Q: What is the target?

A: Hydroxysteroid dehydrogenase-like protein 2 from Euteleosteomorpha, possibly just one domain of it.

Q: The target sequence is MLQNTGKLAGCTLFITGASRGIGKAIALKAARDGANVVIAAKTTQAHPKLPGTIYTAAEEVEAAGGKALACVVDIRDEQQVEAAVQKAVEKFGGIDILVNNASAISLTGTLETPIKKVDLMLGVNLRGTYLTYVQDLSKLVIPHLLKSRNPHILNLAPPLNLNPVWFKNHTAYTMAKYGMSMCVLGMAEEFRGQIAINALWPKTGQWLKLIIN

The starting minibinder is SGENERAKNPSIGVLELVLVALEYQLEEVKNSDHPKRDQMIKYLEDQIKDVKDVIKILEDHDPDSDIVKEIVSILRRITFVIESPEAWAMSQ

Folding the sequences together gives this model.
Amino acid sequence: MLQNTGKLAGCTLFITGASRGIGKAIALKAARDGANVVIAAKTTQAHPKLPGTIYTAAEEVEAAGGKALACVVDIRDEQQVEAAVQKAVEKFGGIDILVNNASAISLTGTLETPIKKVDLMLGVNLRGTYLTYVQDLSKLVIPHLLKSRNPHILNLAPPLNLNPVWFKNHTAYTMAKYGMSMCVLGMAEEFRGQIAINALWPKTGQWLKLIIN
Amino acid sequence: SGENERAKNPSIGVLELVLVALEYQLEEVKNSDHPKRDQMIKYLEDQIKDVKDVIKILEDHDPDSDIVKEIVSILRRITFVIESPEAWAMSQ
């Protein structure tokens, strides 16, 4: 269904990991609401086999009523992130909403997880999230969000729960994902009142409803 | 305002992106055989309802009204993280 509601008309969404899954679902909803959508994801194709890629997601965004920009981005690569941000600003004039969704996962225990896989999870989940926030050296996303009238960062990261059960049998993965949430914790305070840095905690919507009423 | 009109209050649009994430997770859980499936469904339905209630309050008031300005101000001051329904269910 291709109904443009206008709720995000003229807003530019920069979303990582948007070629499939939840990231793509968010991208398509934004497109139906009139957004410009930057699809930033890693391409792993050895040949032109592109279904379910940044390119097919971009086609779906445009079919849904949005404007798309497909960027090949390994979130661990600062130069690729910077190039994608620059292209987004050139095409759409700025960035209003950042969605940190890119993730690498291995649910293997400590003895079974190769250090190279640990490096991948830390590099994508923790470092990649921090990199999209860095403002002083490379014109990454936060400086452009600060120019927006109503900037938002939406993070798809788990709540911090230190019960050991959440670490058992996938400690490296949990550490990497909790690193994303620690970025939110620290930077939300640093940018309080300037950027709406949001992720959904349990019962937050109910709390807001009580305050309003 | 021709074809380039920008949205006046994108906070509703952003909250609807949160709903998409929650609803995607709800469908994944509904299609799963997880032992705590029913608890996870209830949790997600409660979160979805809460976000929808906030959206309705925003929709029912003038974007320039004091109540909408207060809600937007609160959203800019608080931080929340989407919890996986499986993680939540295991903590109960």

Where does it sit?

A: Across a largely nonpolar site, including the target's helix around Ile26, strands around Ile97 and His152, and helix around Trp207. All structures and binding effects here are computed, not measured.

Q: What does p.Ile57Ala/p.Ile74His do? The binder's Ile57, in helix 2, rests on target Ile212, and its Ile74, in helix 3, on target Trp207.

A: The pair is predicted to be harmless, without improving on the parent, the best design so far. Ala57 only grazes the target, while His74 still lies against Trp207, its ring perhaps replacing the lost aliphatic surface.

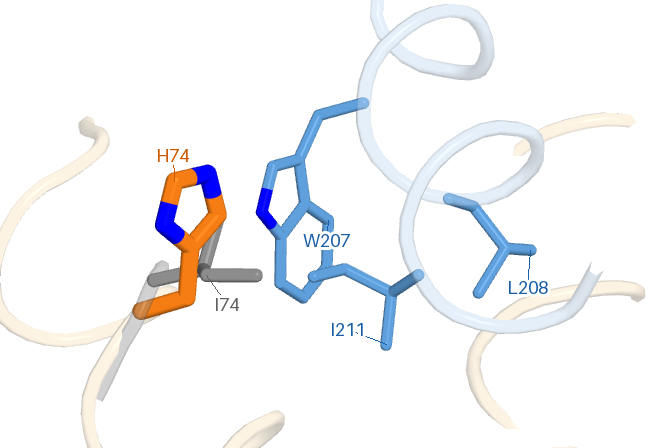
p.Ile74His near target Trp207, Leu208 and Ile211, with the old side chain gray, the new one orange and target residues blue. Here and below, any dashes link polar atoms that lie close in one sampled model; the text follows the consensus of the predictions, so the two can differ.

Q: And p.Leu17Ile? This helix 1 leucine nestles among target Leu8, Ile26, Lys29 and Ala30.

A: It is predicted to weaken binding, so leucine stays. Isoleucine keeps Leu8 and Ile26 but loses Lys29 and Ala30. Branching nearer the backbone probably fits this hollow less well, despite the equal size.

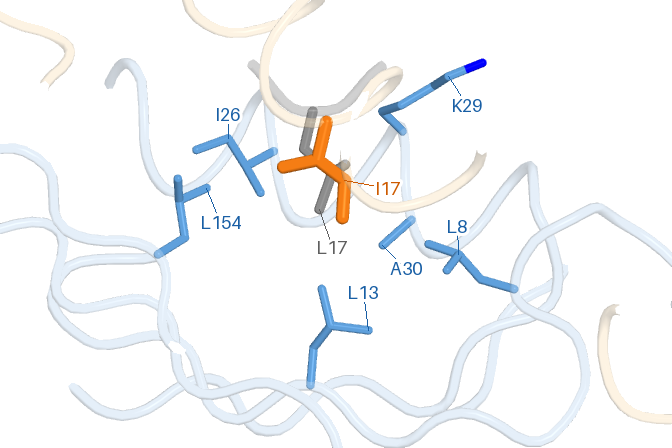
p.Leu17Ile among target Leu8, Ile26, Lys29 and Ala30.

Q: What about p.Ile74Lys/p.Glu86Val? Ile74 contacts target Trp207, and Glu86, in helix 4, brushes target Trp166.

A: Together they are expected to enhance affinity, and this mutant becomes the parent. Lys74 lies along target Ile211 and hydrogen-bonds to the backbone of Ile211 and Asn213, while Val86 has no lasting contact. Binder Asp50 and Val51 also gain Trp207. Lysine's long, amine-tipped chain plausibly suits the exposed carbonyls at a helix end, but neither mutation appears alone, so the credit is shared.

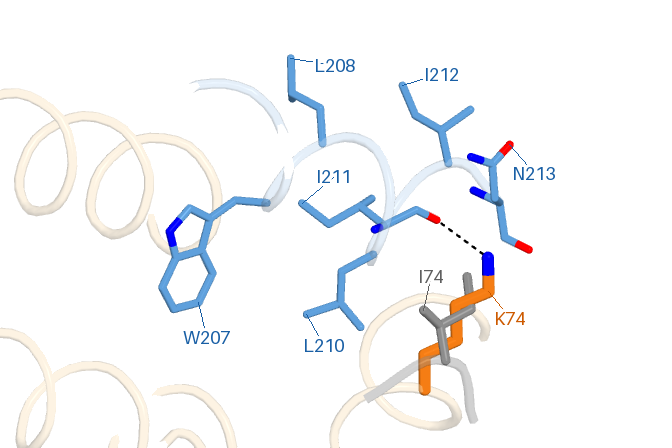
p.Ile74Lys beside target Trp207, Ile211 and Asn213.

Q: Val81, in the binder's strand, now only skims target Asn155, Ala157, Ala199 and Leu200. How does p.Val81Met fare?

A: No real change in affinity is expected, and the parent stands. Methionine reaches target Ser181, Val184 and Trp201, so added contact need not bring a gain.

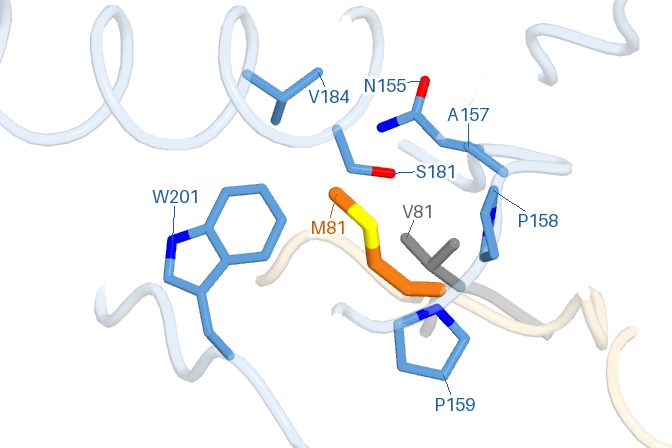
p.Val81Met near target Ser181, Val184 and Trp201.

Q: Does p.Leu75Met matter? Leu75, in helix 3, lightly touches target His152.

A: It is predicted to be harmless, but isn't kept. Methionine grazes target His152, Ala196 and Asn198. The binder shifts and loses some packing on Trp207 and Ile211; the contacts don't explain why that costs nothing.

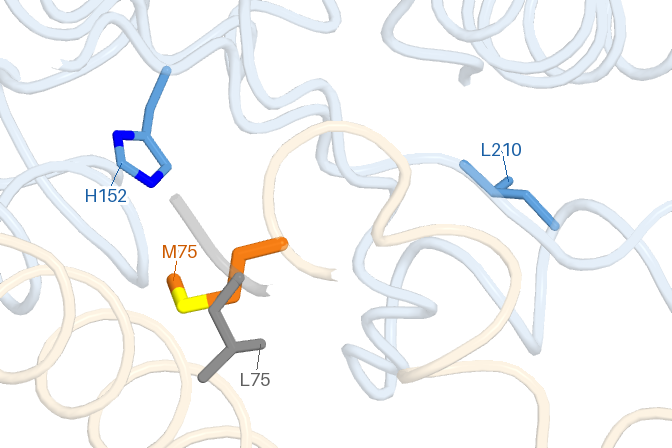
p.Leu75Met near target His152 and Leu210.

Q: What of p.Ser11Asn/p.Arg77Lys? Ser11, in helix 1, brushes target His152, and loop residue Arg77 brushes target Ala196 and Ile197.

A: Predicted binding stays level, so the parent remains. Asn11 hydrogen-bonds to target Asn150 and His152, and Lys77 stays marginal. The new bonds may merely replace bonds to water.

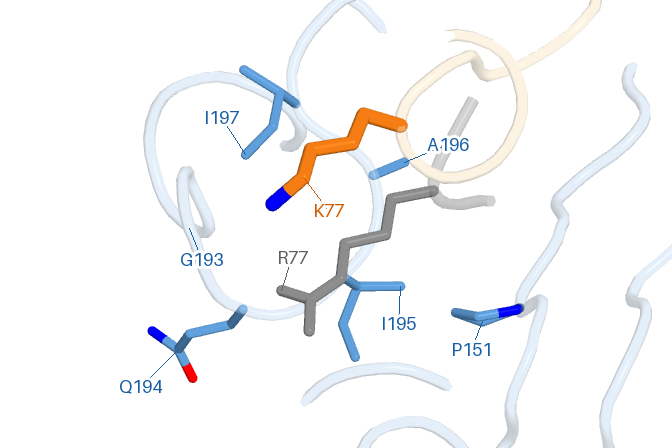
p.Arg77Lys near target Ala196 and Ile197.

Q: Tyr24, in helix 1, covers target Gly21, Ile22 and Ala25. What happens with p.Tyr24Trp?

A: It is expected to leave affinity about the same, and tyrosine stays. Tryptophan covers the same residues, suggesting that either flat ring suits this shallow surface.

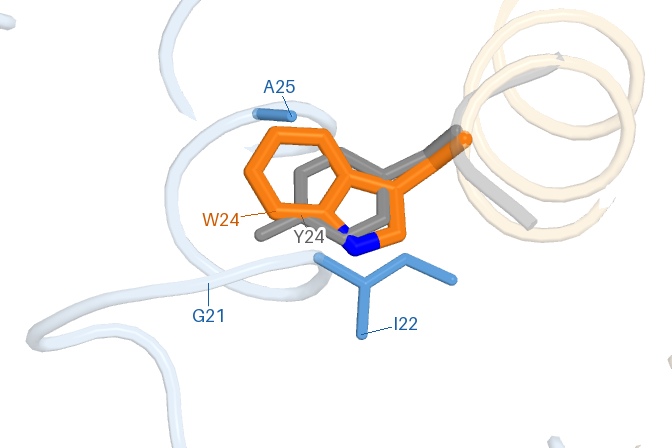
p.Tyr24Trp over target Gly21, Ile22 and Ala25.

Q: And p.Val81Asn/p.Glu83Tyr? Val81 has only light contacts, while loop residue Glu83 touches target Pro158 and forms a salt bridge with target Lys177.

A: The pair is predicted to be harmful and is dropped. Asn81 makes no stable contact, and Tyr83 meets target Leu200, without the salt bridge. The binder shifts, and its Asp50, Val51 and Phe80 leave Trp207. Either the lost charge or the polar residue at 81 could be responsible.

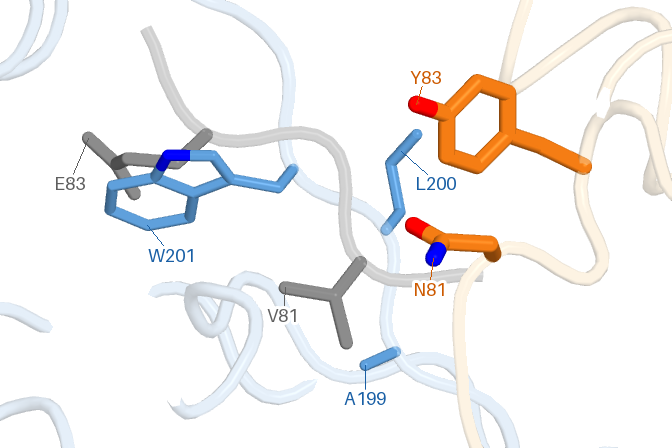
p.Val81Asn/p.Glu83Tyr near target Ala199, Leu200 and Trp201, with the old binder laid onto the new pose.

Q: Loop residue Arg76 hydrogen-bonds to target Asn150 and the backbone of target Arg149. What does p.Arg76Lys do?

A: It is predicted to neither strengthen nor weaken binding, and arginine stays. Lysine retains Asn150 but loses the Arg149 bond, which therefore seems dispensable.

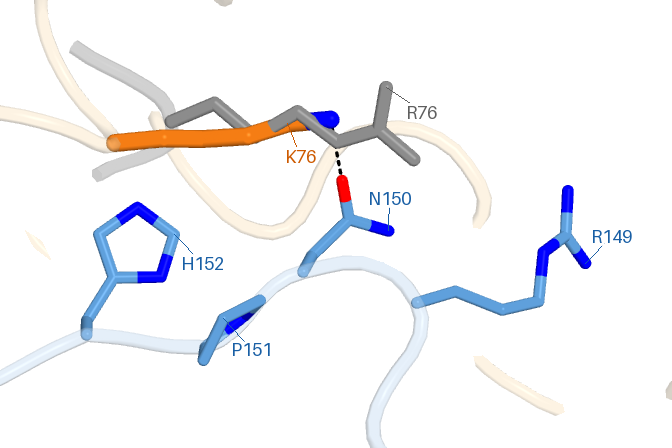
p.Arg76Lys beside target Arg149 and Asn150.

Q: How about p.Tyr43Met? Tyr43, in helix 2, just reaches target Trp201.

A: This one is predicted to be harmless, and the parent is unchanged. Methionine has no persistent target contact, so the ring probably contributes little.

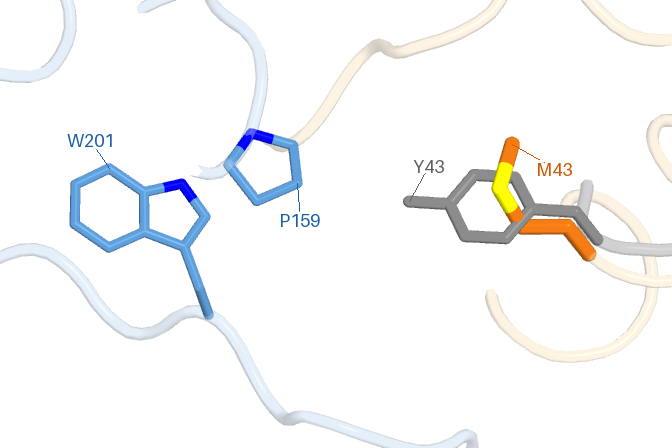
p.Tyr43Met near target Pro159 and Trp201.

Q: Pro10, in helix 1, sits against target Asn150. What comes of p.Pro10Val?

A: The mutation is predicted to strengthen binding, and it joins Lys74 and Val86 in the new parent. Valine keeps Asn150 and adds target Cys11. Nearby contacts rearrange: binder Arg6 takes over from Ala7 in hydrogen-bonding to the backbone of target Ala9, and binder Asn9 meets target Lys7. Extra nonpolar packing may help, as may release from proline's backbone constraint.

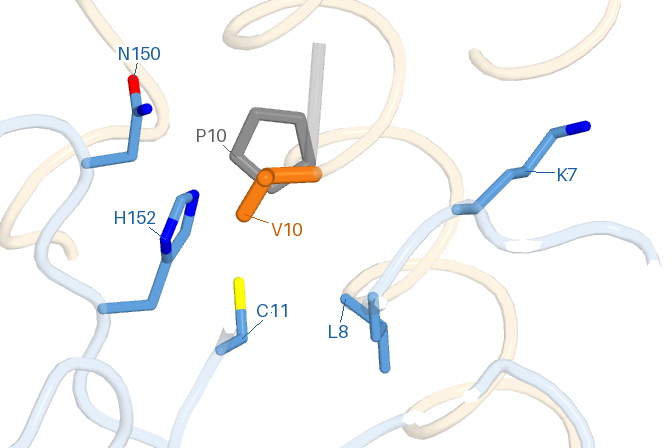
p.Pro10Val beside target Cys11 and Asn150.

Q: What about p.Ser11Gln/p.Thr79Asn? Ser11 grazes target His152, and Thr79, in the strand, skims target Ile153, Asn155, Asn198 and Leu200.

A: Affinity is expected to hold steady, so neither is kept. Gln11 remains peripheral. Asn79 forms backbone hydrogen bonds with target Ile153 and Asn155, but binder Trp88 loses target Tyr173, perhaps offsetting them.

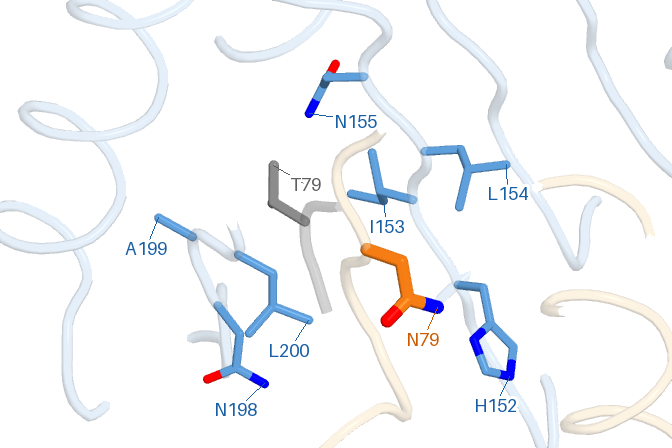
p.Thr79Asn alongside target Ile153 and Asn155.

Q: And p.Asp50Trp/p.Ser91Phe? Asp50, in helix 2, leans on target Trp207, and Ser91, in helix 4, on target Leu107.

A: The combination is predicted to be harmless, with no advance on the parent. Trp50 spreads over target Leu200, Pro202 and Trp207, but Phe91 loses Leu107 and binder Val54 leaves target Ile211. Gains and losses may cancel.

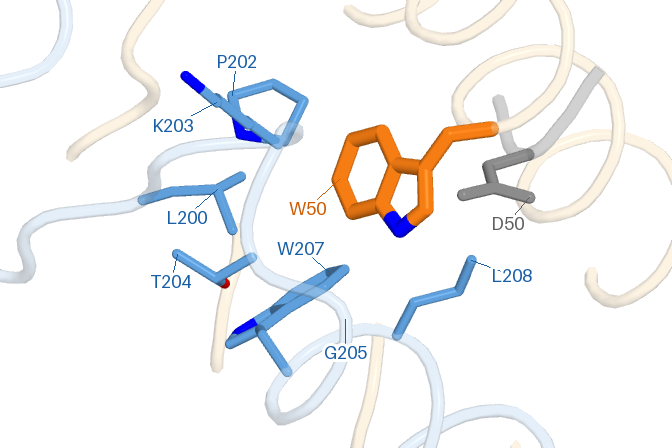
p.Asp50Trp near target Leu200, Pro202 and Trp207.

Q: In this parent, Val81 lightly touches target Asn155 and Ala157. What does p.Val81Leu give?

A: Little difference in predicted binding, so valine stays. Leucine settles against Asn155, while binder Lys74 loses its bond to target Asn213. Like methionine, it suggests that nonpolar bulk here is tolerated without reward.

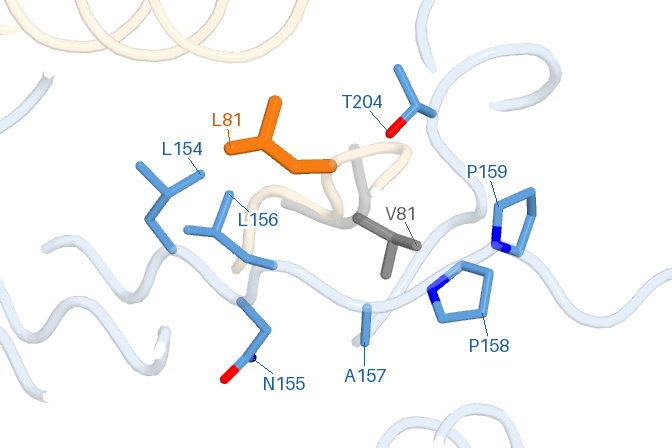
p.Val81Leu near target Asn155 and Ala157.

Q: How does p.Ser11Val/p.Asp50Glu compare? Ser11 brushes target His152, and Asp50 contacts target Trp207.

A: It is expected to match the parent's affinity, and isn't adopted. Val11 still only brushes His152. The longer Glu50 keeps Trp207 and hydrogen-bonds to the backbone of target Gly205, perhaps too exposed a bond to matter.

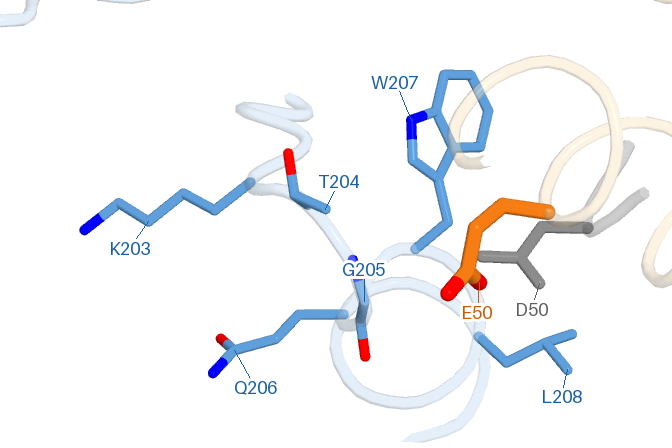
p.Asp50Glu beside target Gly205 and Trp207.

Q: What about p.Tyr24Trp with Val10 present? Tyr24 still covers target Gly21, Ile22 and Ala25.

A: Again it is predicted to be harmless, and tyrosine stays. The larger ring finds no additional partners.

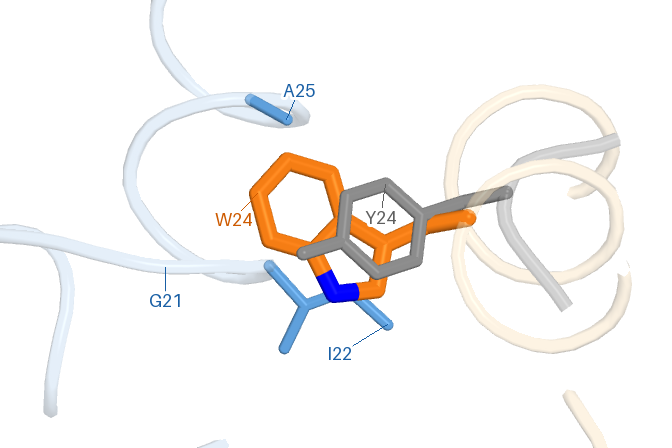
p.Tyr24Trp against target Gly21, Ile22 and Ala25.

Q: Which design is best overall?

A: The one carrying p.Pro10Val/p.Ile74Lys/p.Glu86Val. It is predicted to bind far better than the start, with a confidently modelled interface.

Its sequence is SGENERAKNVSIGVLELVLVALEYQLEEVKNSDHPKRDQMIKYLEDQIKDVKDVIKILEDHDPDSDIVKEIVSKLRRITFVIESPVAWAMSQ

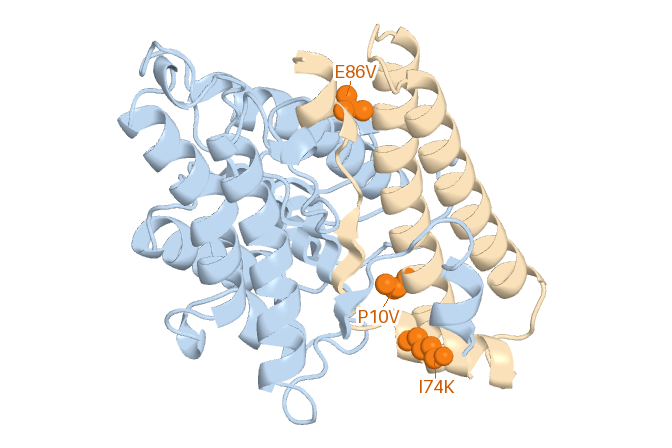
The final complex, with the target pale blue, the binder pale orange and side chains that differ from the start as orange spheres.

Q: What does this target want from a binder?

A: The predictions favor a well-fitted nonpolar face on helix 1: valine at 10 against target Cys11 and Asn150, leucine at 17 between target Leu8 and Ala30, and tyrosine or tryptophan at 24 over target Gly21 and Ala25. Binder Val14 and Val20 complete that face, though neither is varied.

At the target's Trp207 helix, the favored design packs with binder Val51, Val54 and Ile71, also unvaried, and reaches the terminal backbone with Lys74, whose predicted benefit comes paired with Val86. Binder position 76 accepts arginine or lysine beside target Asn150, while 11 and 50 appear permissive.

The predictions argue against isoleucine at 17, and against combining Asn81 with Tyr83. Extra bulk or hydrogen bonds at the margins offer no reliable gain in predicted affinity.